# A nanobody against a bacterial plasmid stabilization protein

This site on a bacterial plasmid stabilization system protein asks a binder to handle opposite charges and greasy patches side by side. The target's acidic Glu47, Asp62, Asp64 and Glu69 share a surface with its basic Arg6 and Arg72 and its nonpolar Phe46 and Leu60.

The target sequence: MKINIRSSAIKDLKRIDKVNREKIHQKILLLKKFPNTSNIKKLTNFEPAYRLRAGCYRILFDVDGDVIEIGRILHRKNSY

The starting nanobody, numbered sequentially along the chain: QVQLQESGGGLVQAGGSLRLSCAASGTIHNIYRMGWYRQAPGKEREFVATIRSFGGTRYADSVKGRFTISRDNAKNTVYLQMNSLKPEDTAVYYCAVDDDFGVRRRGEFDYWGQGTQVTVSS

Computed backbone of the complex, before any changes:
């Protein structure tokens, strides 16, 4: 799987401290093994359809062929 | 803000073909999803097709094999090739676009076009 980080997710990352950004980056790299990646939830009736847990943060992504598209990175209290 | 302009609608006989276009203009950076919905008189707006940034498509069962969605990212334009048209395809067709990557319910889009009429006669 190829990973694409959208500008919306880059903006989200800029508001996150360095320690948590590094944890999030390591979790994003695990998506290269999708769907064989743990801590993923598929969201019914929503888009993007997938959520990856990274500590207190949620990585919202979609699957578009062989591309994992990282769209948002939100604190758990601002995400689903 | 994003403005959507549909074109390509019209009157066609059953079995015929039409190609719809929808161009997005205004303040655009990186459109995530584009799609087509339709509404027949007395009915609710229904899903037809969507296409994502890297070409992933989804179709309503009623149009699979007859309709093809495509996009030209350089022009911010989405197309719907409609083949083997039937009278039940008669509706106003609406273009829909997400310019931002947000968590949305299915069928919710940031921007909607004004619609273009497609009429299929028997």
């Amino acid at each position: 799987m190829k990973i694409n980080i959208r500008s919306s997710a880059i903006k989200d990352l800029k508001r996150i401290d360095k320690v948590n950004r590094e944890k999030i980056h390591q979790k994003i790299l695990l998506l290269k093994k999708f769907p064989n990646t743990s801590n993923i939830k598929k969201l019914t009736n929503f888009e993007p359809a997938y959520r990856l847990r990274a500590g207190c943060y949620r990585i919202l992504f979609d699957v578009d062929g062989d591309v994992i598209e990282i769209g948002r990175i939100l604190h758990r209290k601002n995400s689903y | 803000q994003v403005q959507l302009q549909e074109s390509g609608g019209g009157l066609v006989q059953a079995g015929g073909s039409l190609r719809l276009s929808c161009a997005a203009s205004g303040t655009i950076h990186n459109i995530y999803r584009m799609g087509w919905y339709r509404q027949a008189p007395g009915k609710e707006r229904e899903f037809v097709a969507t296409i994502r940034s890297f070409g992933g498509t989804r179709y309503a069962d009623s149009v699979k094999g007859r309709f093809t969605i495509s996009r030209d990212n350089a022009k911010n334009t989405v197309y719907l090739q409609m083949n083997s048209l039937k009278p039940e395809d008669t509706a106003v067709y609406y273009c829909a676009v997400d310019d931002d990557f947000g968590v949305r319910r299915r069928g919710e889009f940031d921007y909607w076009g004004q619609g273009t009429q497609v009429t299929v006669s028997s």

Structures and outcomes here are all computational predictions, not measurements. Each round mutates the best nanobody so far, the template, and is compared with it.

At the outset, the nanobody's CDR2 lies against the target's strands around Asp62 and Asp64. CDR1 reaches the target's Arg6 and Glu47, while CDR3 packs against those strands and follows the loop from Asn45 to Pro48.

## CDR3 and the target's Glu47 loop

In round 1, my guess from the prediction is that histidine in place of Arg33, asparagine in place of Asp100 and valine in place of Arg105 weaken binding. In the template, Arg33 forms a salt bridge with the target's Glu47, Asp100 grazes its Ser8, and Arg105 rests on its Phe46. The variant has no reliable pose, so I cannot say which change matters.

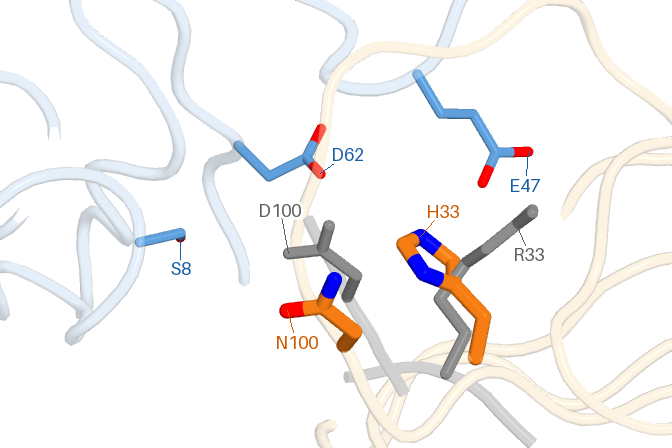
Histidine in place of Arg33 and asparagine in place of Asp100 near the target's Ser8, Glu47 and Asp62, with old side chains gray, new ones orange and target residues blue. Only one of the repeated predictions is pictured each time, with dashes for its possible hydrogen bonds; the text goes by what most predictions agree on, which may be fewer bonds.

Round 2's variant, with lysine in place of Arg52 and methionine in place of Phe101, is a stronger predicted binder and becomes the template. Arg52 pairs with the target's Asp62; lysine bridges both Asp62 and Glu47, as the nanobody's Arg33 loses its own bridge. Methionine keeps the ring's packing on the target's Arg6, Pro48 and Gly71 but gives up Phe61, Asp62 and Glu69. The nanobody's Tyr32 gains a hydrogen bond to Glu47, and its Asp100 a salt bridge to Arg6. Better charge pairing may outweigh the lost packing.

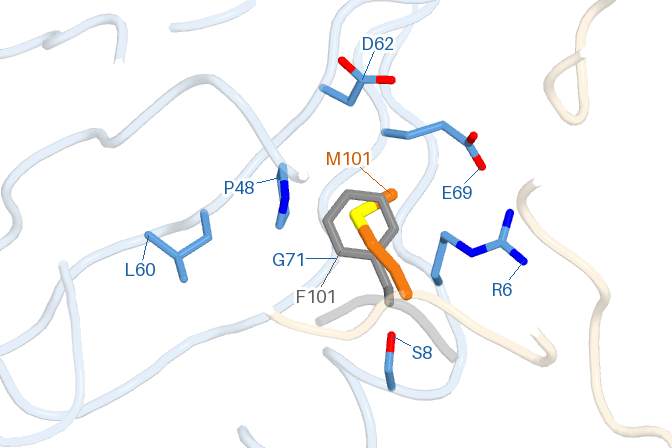
Methionine in place of Phe101, with target residues including Arg6, Pro48 and Gly71.

Owing to glycine in place of Arg33 and aspartate in place of Arg104, round 3's modelled complex weakens greatly. Both arginines meet the target's Glu47, Arg33 by packing and Arg104 through a backbone hydrogen bond. No trustworthy pose emerges, but trading two positive charges for a negative one beside a glutamate is plausibly costly.

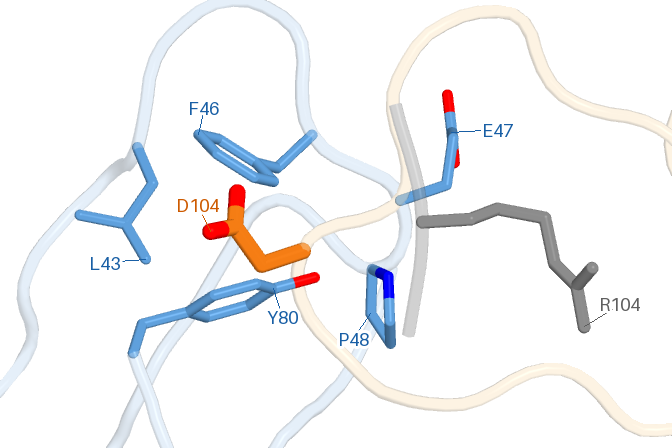
Aspartate in place of Arg104, overlaid on the template's pose, with target residues including Phe46, Glu47 and Pro48.

In round 4, histidine in place of Gly102 and leucine in place of Val103 are predicted to strengthen binding, and both carry forward. Valine packs only on the target's Tyr80, whereas the longer leucine also reaches Phe46 and Leu60. Histidine, like glycine, merely brushes the target's Glu47, Pro48 and Arg72. I suspect the fuller hydrophobic contact helps, though neither mutation is tried alone.

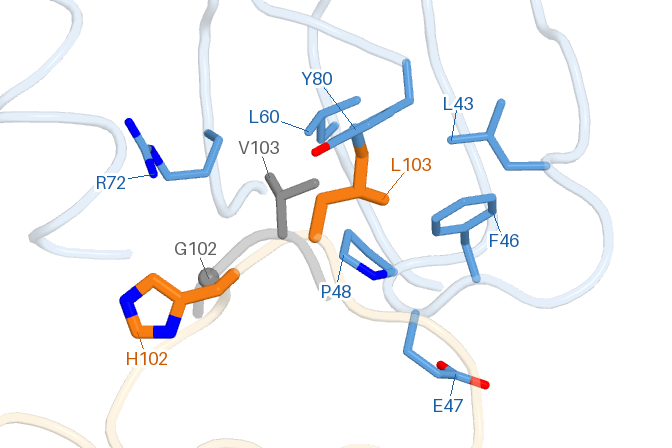
Leucine in place of Val103 and histidine in place of Gly102, with target residues including Phe46, Leu60, Arg72 and Tyr80.

## The acidic face and the packing beside it

For round 5, I expect histidine in place of Tyr32, glutamate in place of Arg33, aspartate in place of Gly56 and phenylalanine in place of Arg105 to weaken binding considerably. His32 keeps tyrosine's hydrogen bond to the target's Asp62 but loses the packing, and Phe105 rests on its Phe46 as arginine does. Glu33 now faces the target's Glu47, and Asp56 its Asp64. Repulsion probably outweighs Asp56's new hydrogen bond to the target's Gly65, and the nanobody also loses polar contacts with Arg6.

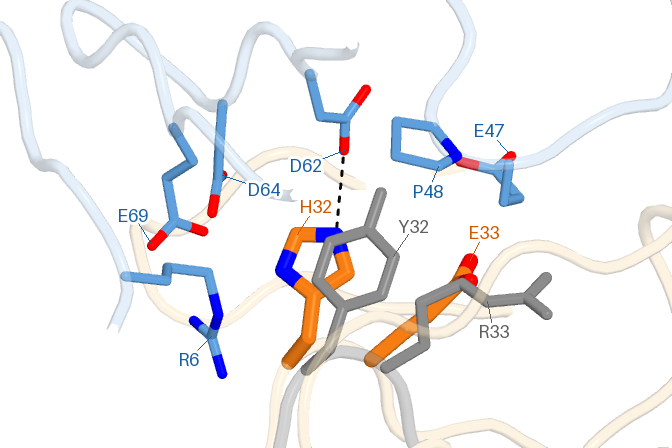
Histidine in place of Tyr32 and glutamate in place of Arg33, with target residues including Glu47 and Asp62.

With alanine in place of Met101 and isoleucine in place of Leu103, round 6's variant is a far weaker predicted binder. Methionine covers the target's Arg6, Pro48, Glu69 and Gly71, and leucine its Phe46, Leu60 and Tyr80. Without a dependable pose, I can only infer that alanine leaves a gap or that isoleucine branches too near the backbone to fit.

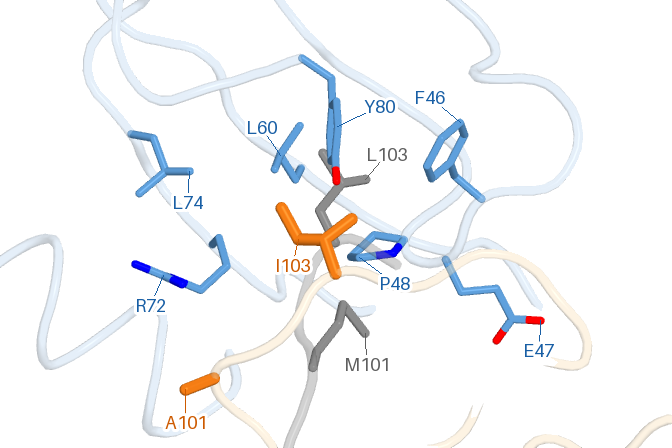
Isoleucine in place of Leu103 and alanine in place of Met101, with target residues including Phe46, Pro48, Leu60 and Tyr80.

Round 7 brings histidine in place of Ser53 and glutamate in place of Gly55, and the computed complex weakens. Histidine keeps serine's backbone hydrogen bond to the target's Asp64 but loses its bond to Arg6. Glu55, like glycine, scarcely meets Asp64, though another acid nearby may be unwelcome.

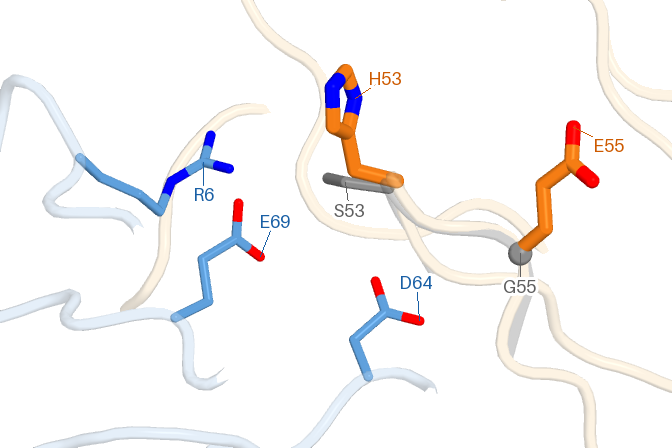
Histidine in place of Ser53 and glutamate in place of Gly55, with the target's Arg6, Asp64 and Glu69.

In round 8, phenylalanine in place of Arg33, leucine in place of Phe54, arginine in place of Asp100 and lysine in place of Arg104 sharply weaken predicted binding. Phe33 and Lys104 preserve the old contacts with the target's Glu47. Leu54 holds its Asp64 and Val67 but misses Asn4 and Glu69, which the ring covers. Reversing the charge at 100 removes a salt bridge to the target's Arg6, and the nanobody's Lys52 loses its bridge to Glu47. Any of these losses could contribute.

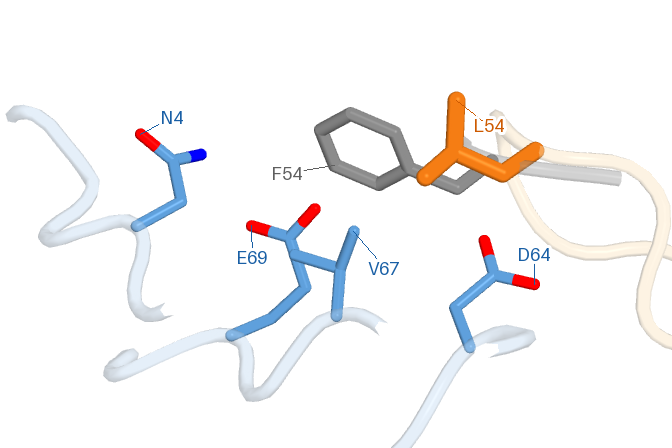
Leucine in place of Phe54, with the target's Asn4, Asp64, Val67 and Glu69.

## CDR2 and the target's Asp64

My reading of round 9's prediction is that alanine in place of Gly56 and valine in place of Arg105 weaken binding. Alanine keeps the backbone hydrogen bond to the target's Asp64 and adds packing. Valine still touches the target's Phe46, but the nanobody's Leu103 slips off that ring, which may be the cost.

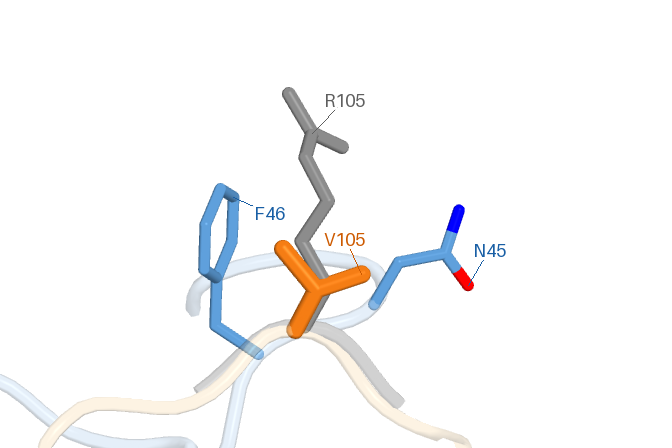
Valine in place of Arg105, with the target's Asn45 and Phe46.

Round 10's variant, with histidine in place of Arg33, arginine in place of Ser53 and aspartate in place of Gly56, is expected to bind much more weakly. The original residues meet the target's Glu47, Arg6 and Asp64; the new ones have no credible pose. Asp56 would again set acid against acid, but the three mutations cannot be separated.

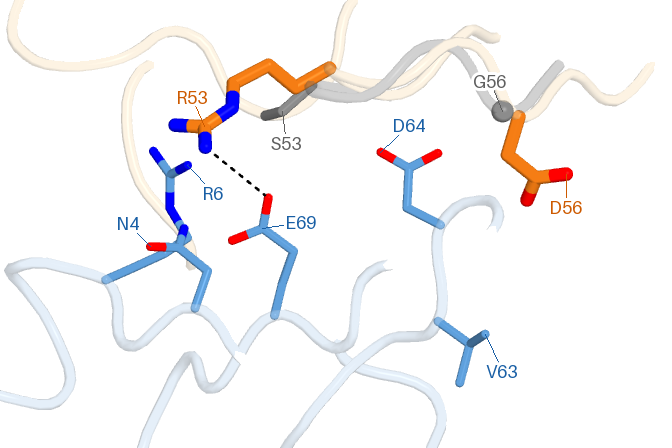
Arginine in place of Ser53 and aspartate in place of Gly56, with target residues including Arg6, Asp64 and Glu69.

With threonine in place of Gly56, round 11's modelled complex strengthens, giving a new template. Threonine keeps glycine's backbone bond to the target's Asp64, packs against that residue, and adds hydrogen bonds to it and to the backbone of Gly65. This mutation stands alone and earns the credit. A neutral hydroxyl seems to supply bonding that alanine cannot, without aspartate's repulsion.

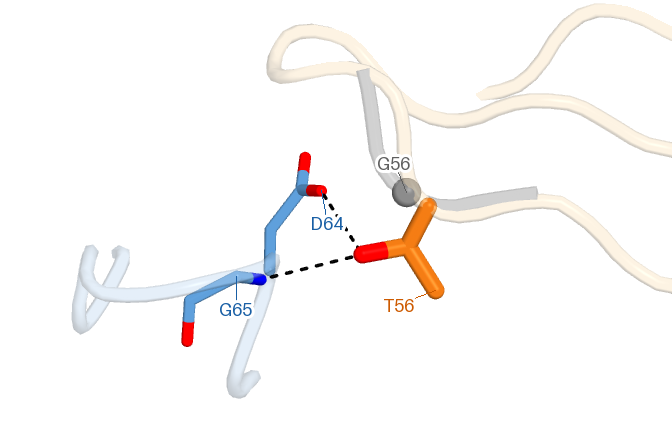
Threonine in place of Gly56, with the target's Asp64 and Gly65.

In round 12, leucine in place of Arg33, arginine in place of Ser53, lysine in place of Gly55 and proline in place of Asp99 are predicted to strengthen binding, and all are kept. Arg53 adds a salt bridge to the target's Glu69, despite lying near its positive Arg6. Pro99 makes a backbone hydrogen bond to Arg6, where aspartate has no lasting contact, and the nanobody's His102 now bonds to the target's Arg72. Leu33 largely withdraws from Glu47, and Lys55 only skims Asp64. The new polar contacts are the likeliest explanation, and evidently Arg53 does not by itself doom round 10.

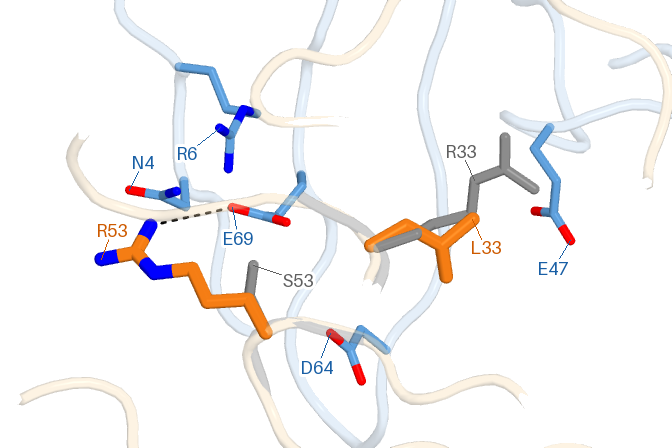
Arginine in place of Ser53 and leucine in place of Arg33, with target residues including Arg6, Glu47 and Glu69.

## CDR1 and the rim of the site

For round 13, I expect proline in place of Ile31 to weaken binding. Both residues only graze the target's Arg6, so the contacts do not explain the result.

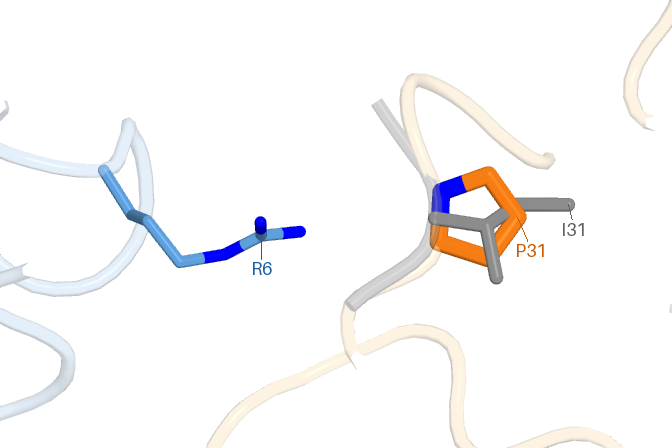
Proline in place of Ile31, with the target's Arg6.

Round 14's variant, with phenylalanine in place of Leu33, is a weaker predicted binder. The ring packs on the target's Glu47, which leucine hardly reaches, while the nanobody's Tyr32 loses its hydrogen bond there. Perhaps the ring crowds the carboxylate without offering it a polar partner.

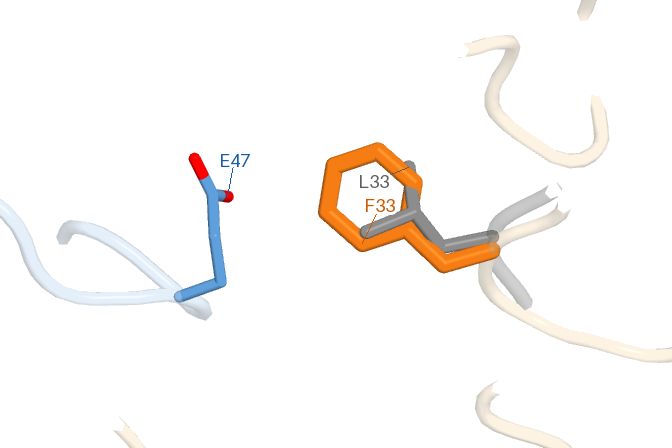
Phenylalanine in place of Leu33, with the target's Glu47.

With threonine in place of His29, round 15's computed complex holds about as before, and the template stays. Neither residue does more than brush the target's Arg6.

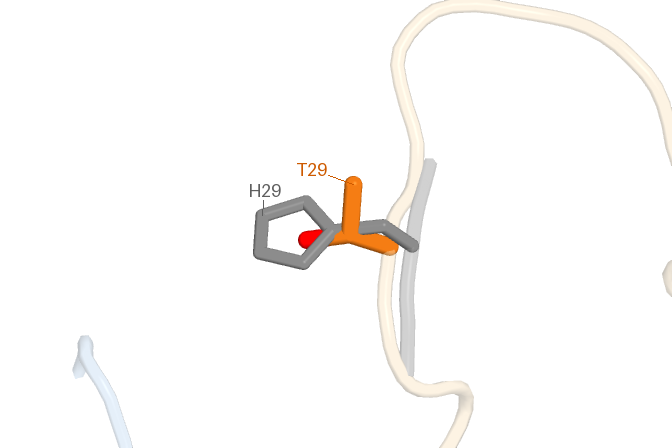
Threonine in place of His29, with no target residue near enough to draw.

In round 16, valine in place of Ile28, proline in place of Ile31 and asparagine in place of Asp98 strengthen predicted binding and carry forward. Positions 28 and 98 have no steady target contact before or after, and 31 still only grazes Arg6. Elsewhere, the nanobody's Tyr32 gains packing on the target's Pro48, and its Arg53 and Phe54 engage Asn4, while several contacts with Glu47 go. Since Pro31 alone is unfavorable, I infer that its companions change how the loops settle.

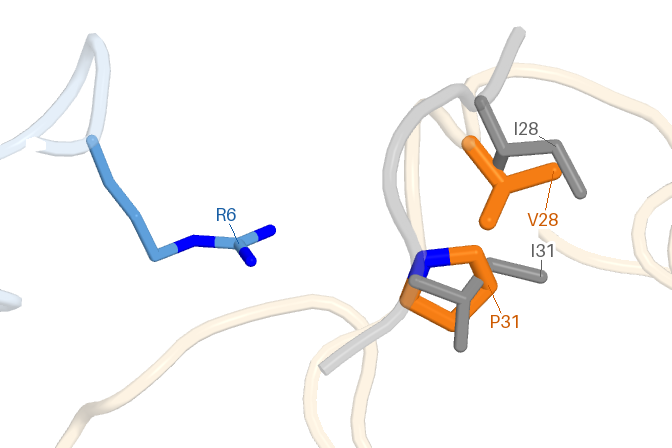
Proline in place of Ile31 and valine in place of Ile28, with the target's Arg6.

My guess from round 17's prediction is that asparagine in place of Lys55 and histidine in place of Arg58 leave binding about unchanged, so neither is kept. Position 55 remains marginal to the target's Asp64, and histidine forfeits only a glancing contact with its Glu47.

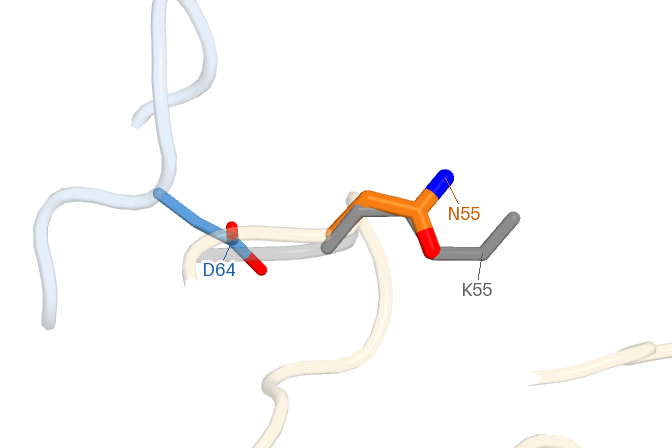
Asparagine in place of Lys55, with the target's Asp64.

## The whole interface

The best design is round 16's, which has a confidently modelled interface and is predicted to bind far better than the starting nanobody.

Its sequence: QVQLQESGGGLVQAGGSLRLSCAASGTVHNPYLMGWYRQAPGKEREFVATIKRFKTTRYADSVKGRFTISRDNAKNTVYLQMNSLKPEDTAVYYCAVNPDMHLRRRGEFDYWGQGTQVTVSS

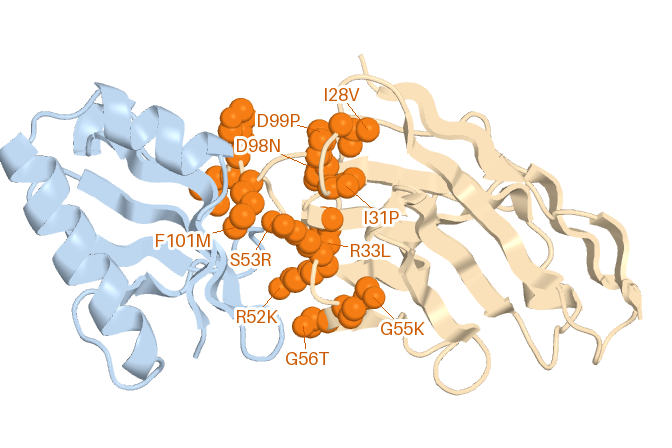
The final complex, with the target pale blue, the nanobody pale orange and side chains that differ from the start as orange spheres.

Along the target's acidic strands, the predictions favor positive or neutral polar partners: the nanobody's Tyr32 and Lys52 for Asp62, Arg53 for Glu69, and above all the individually tested Thr56 for Asp64 and Gly65. They retain an aromatic Phe54 spanning the target's Asn4, Val67 and Glu69.

In CDR3 they favor long nonpolar side chains, Met101 against the target's Pro48 and Gly71 and Leu103 against its Phe46 and Tyr80, with a polar His102 for its Arg72. Backbone hydrogen bonds also carry the interface, from nanobody positions 29, 30 and 99 to the target's Arg6, and from 104 and 106 to its Glu47 and Asn45.

The predictions disfavor phenylalanine at nanobody position 33. On the less certain evidence of combined mutations, they also argue against acids at 33, 55, 56 or 104, arginine at 100, and smaller side chains at 54, 101 or 105.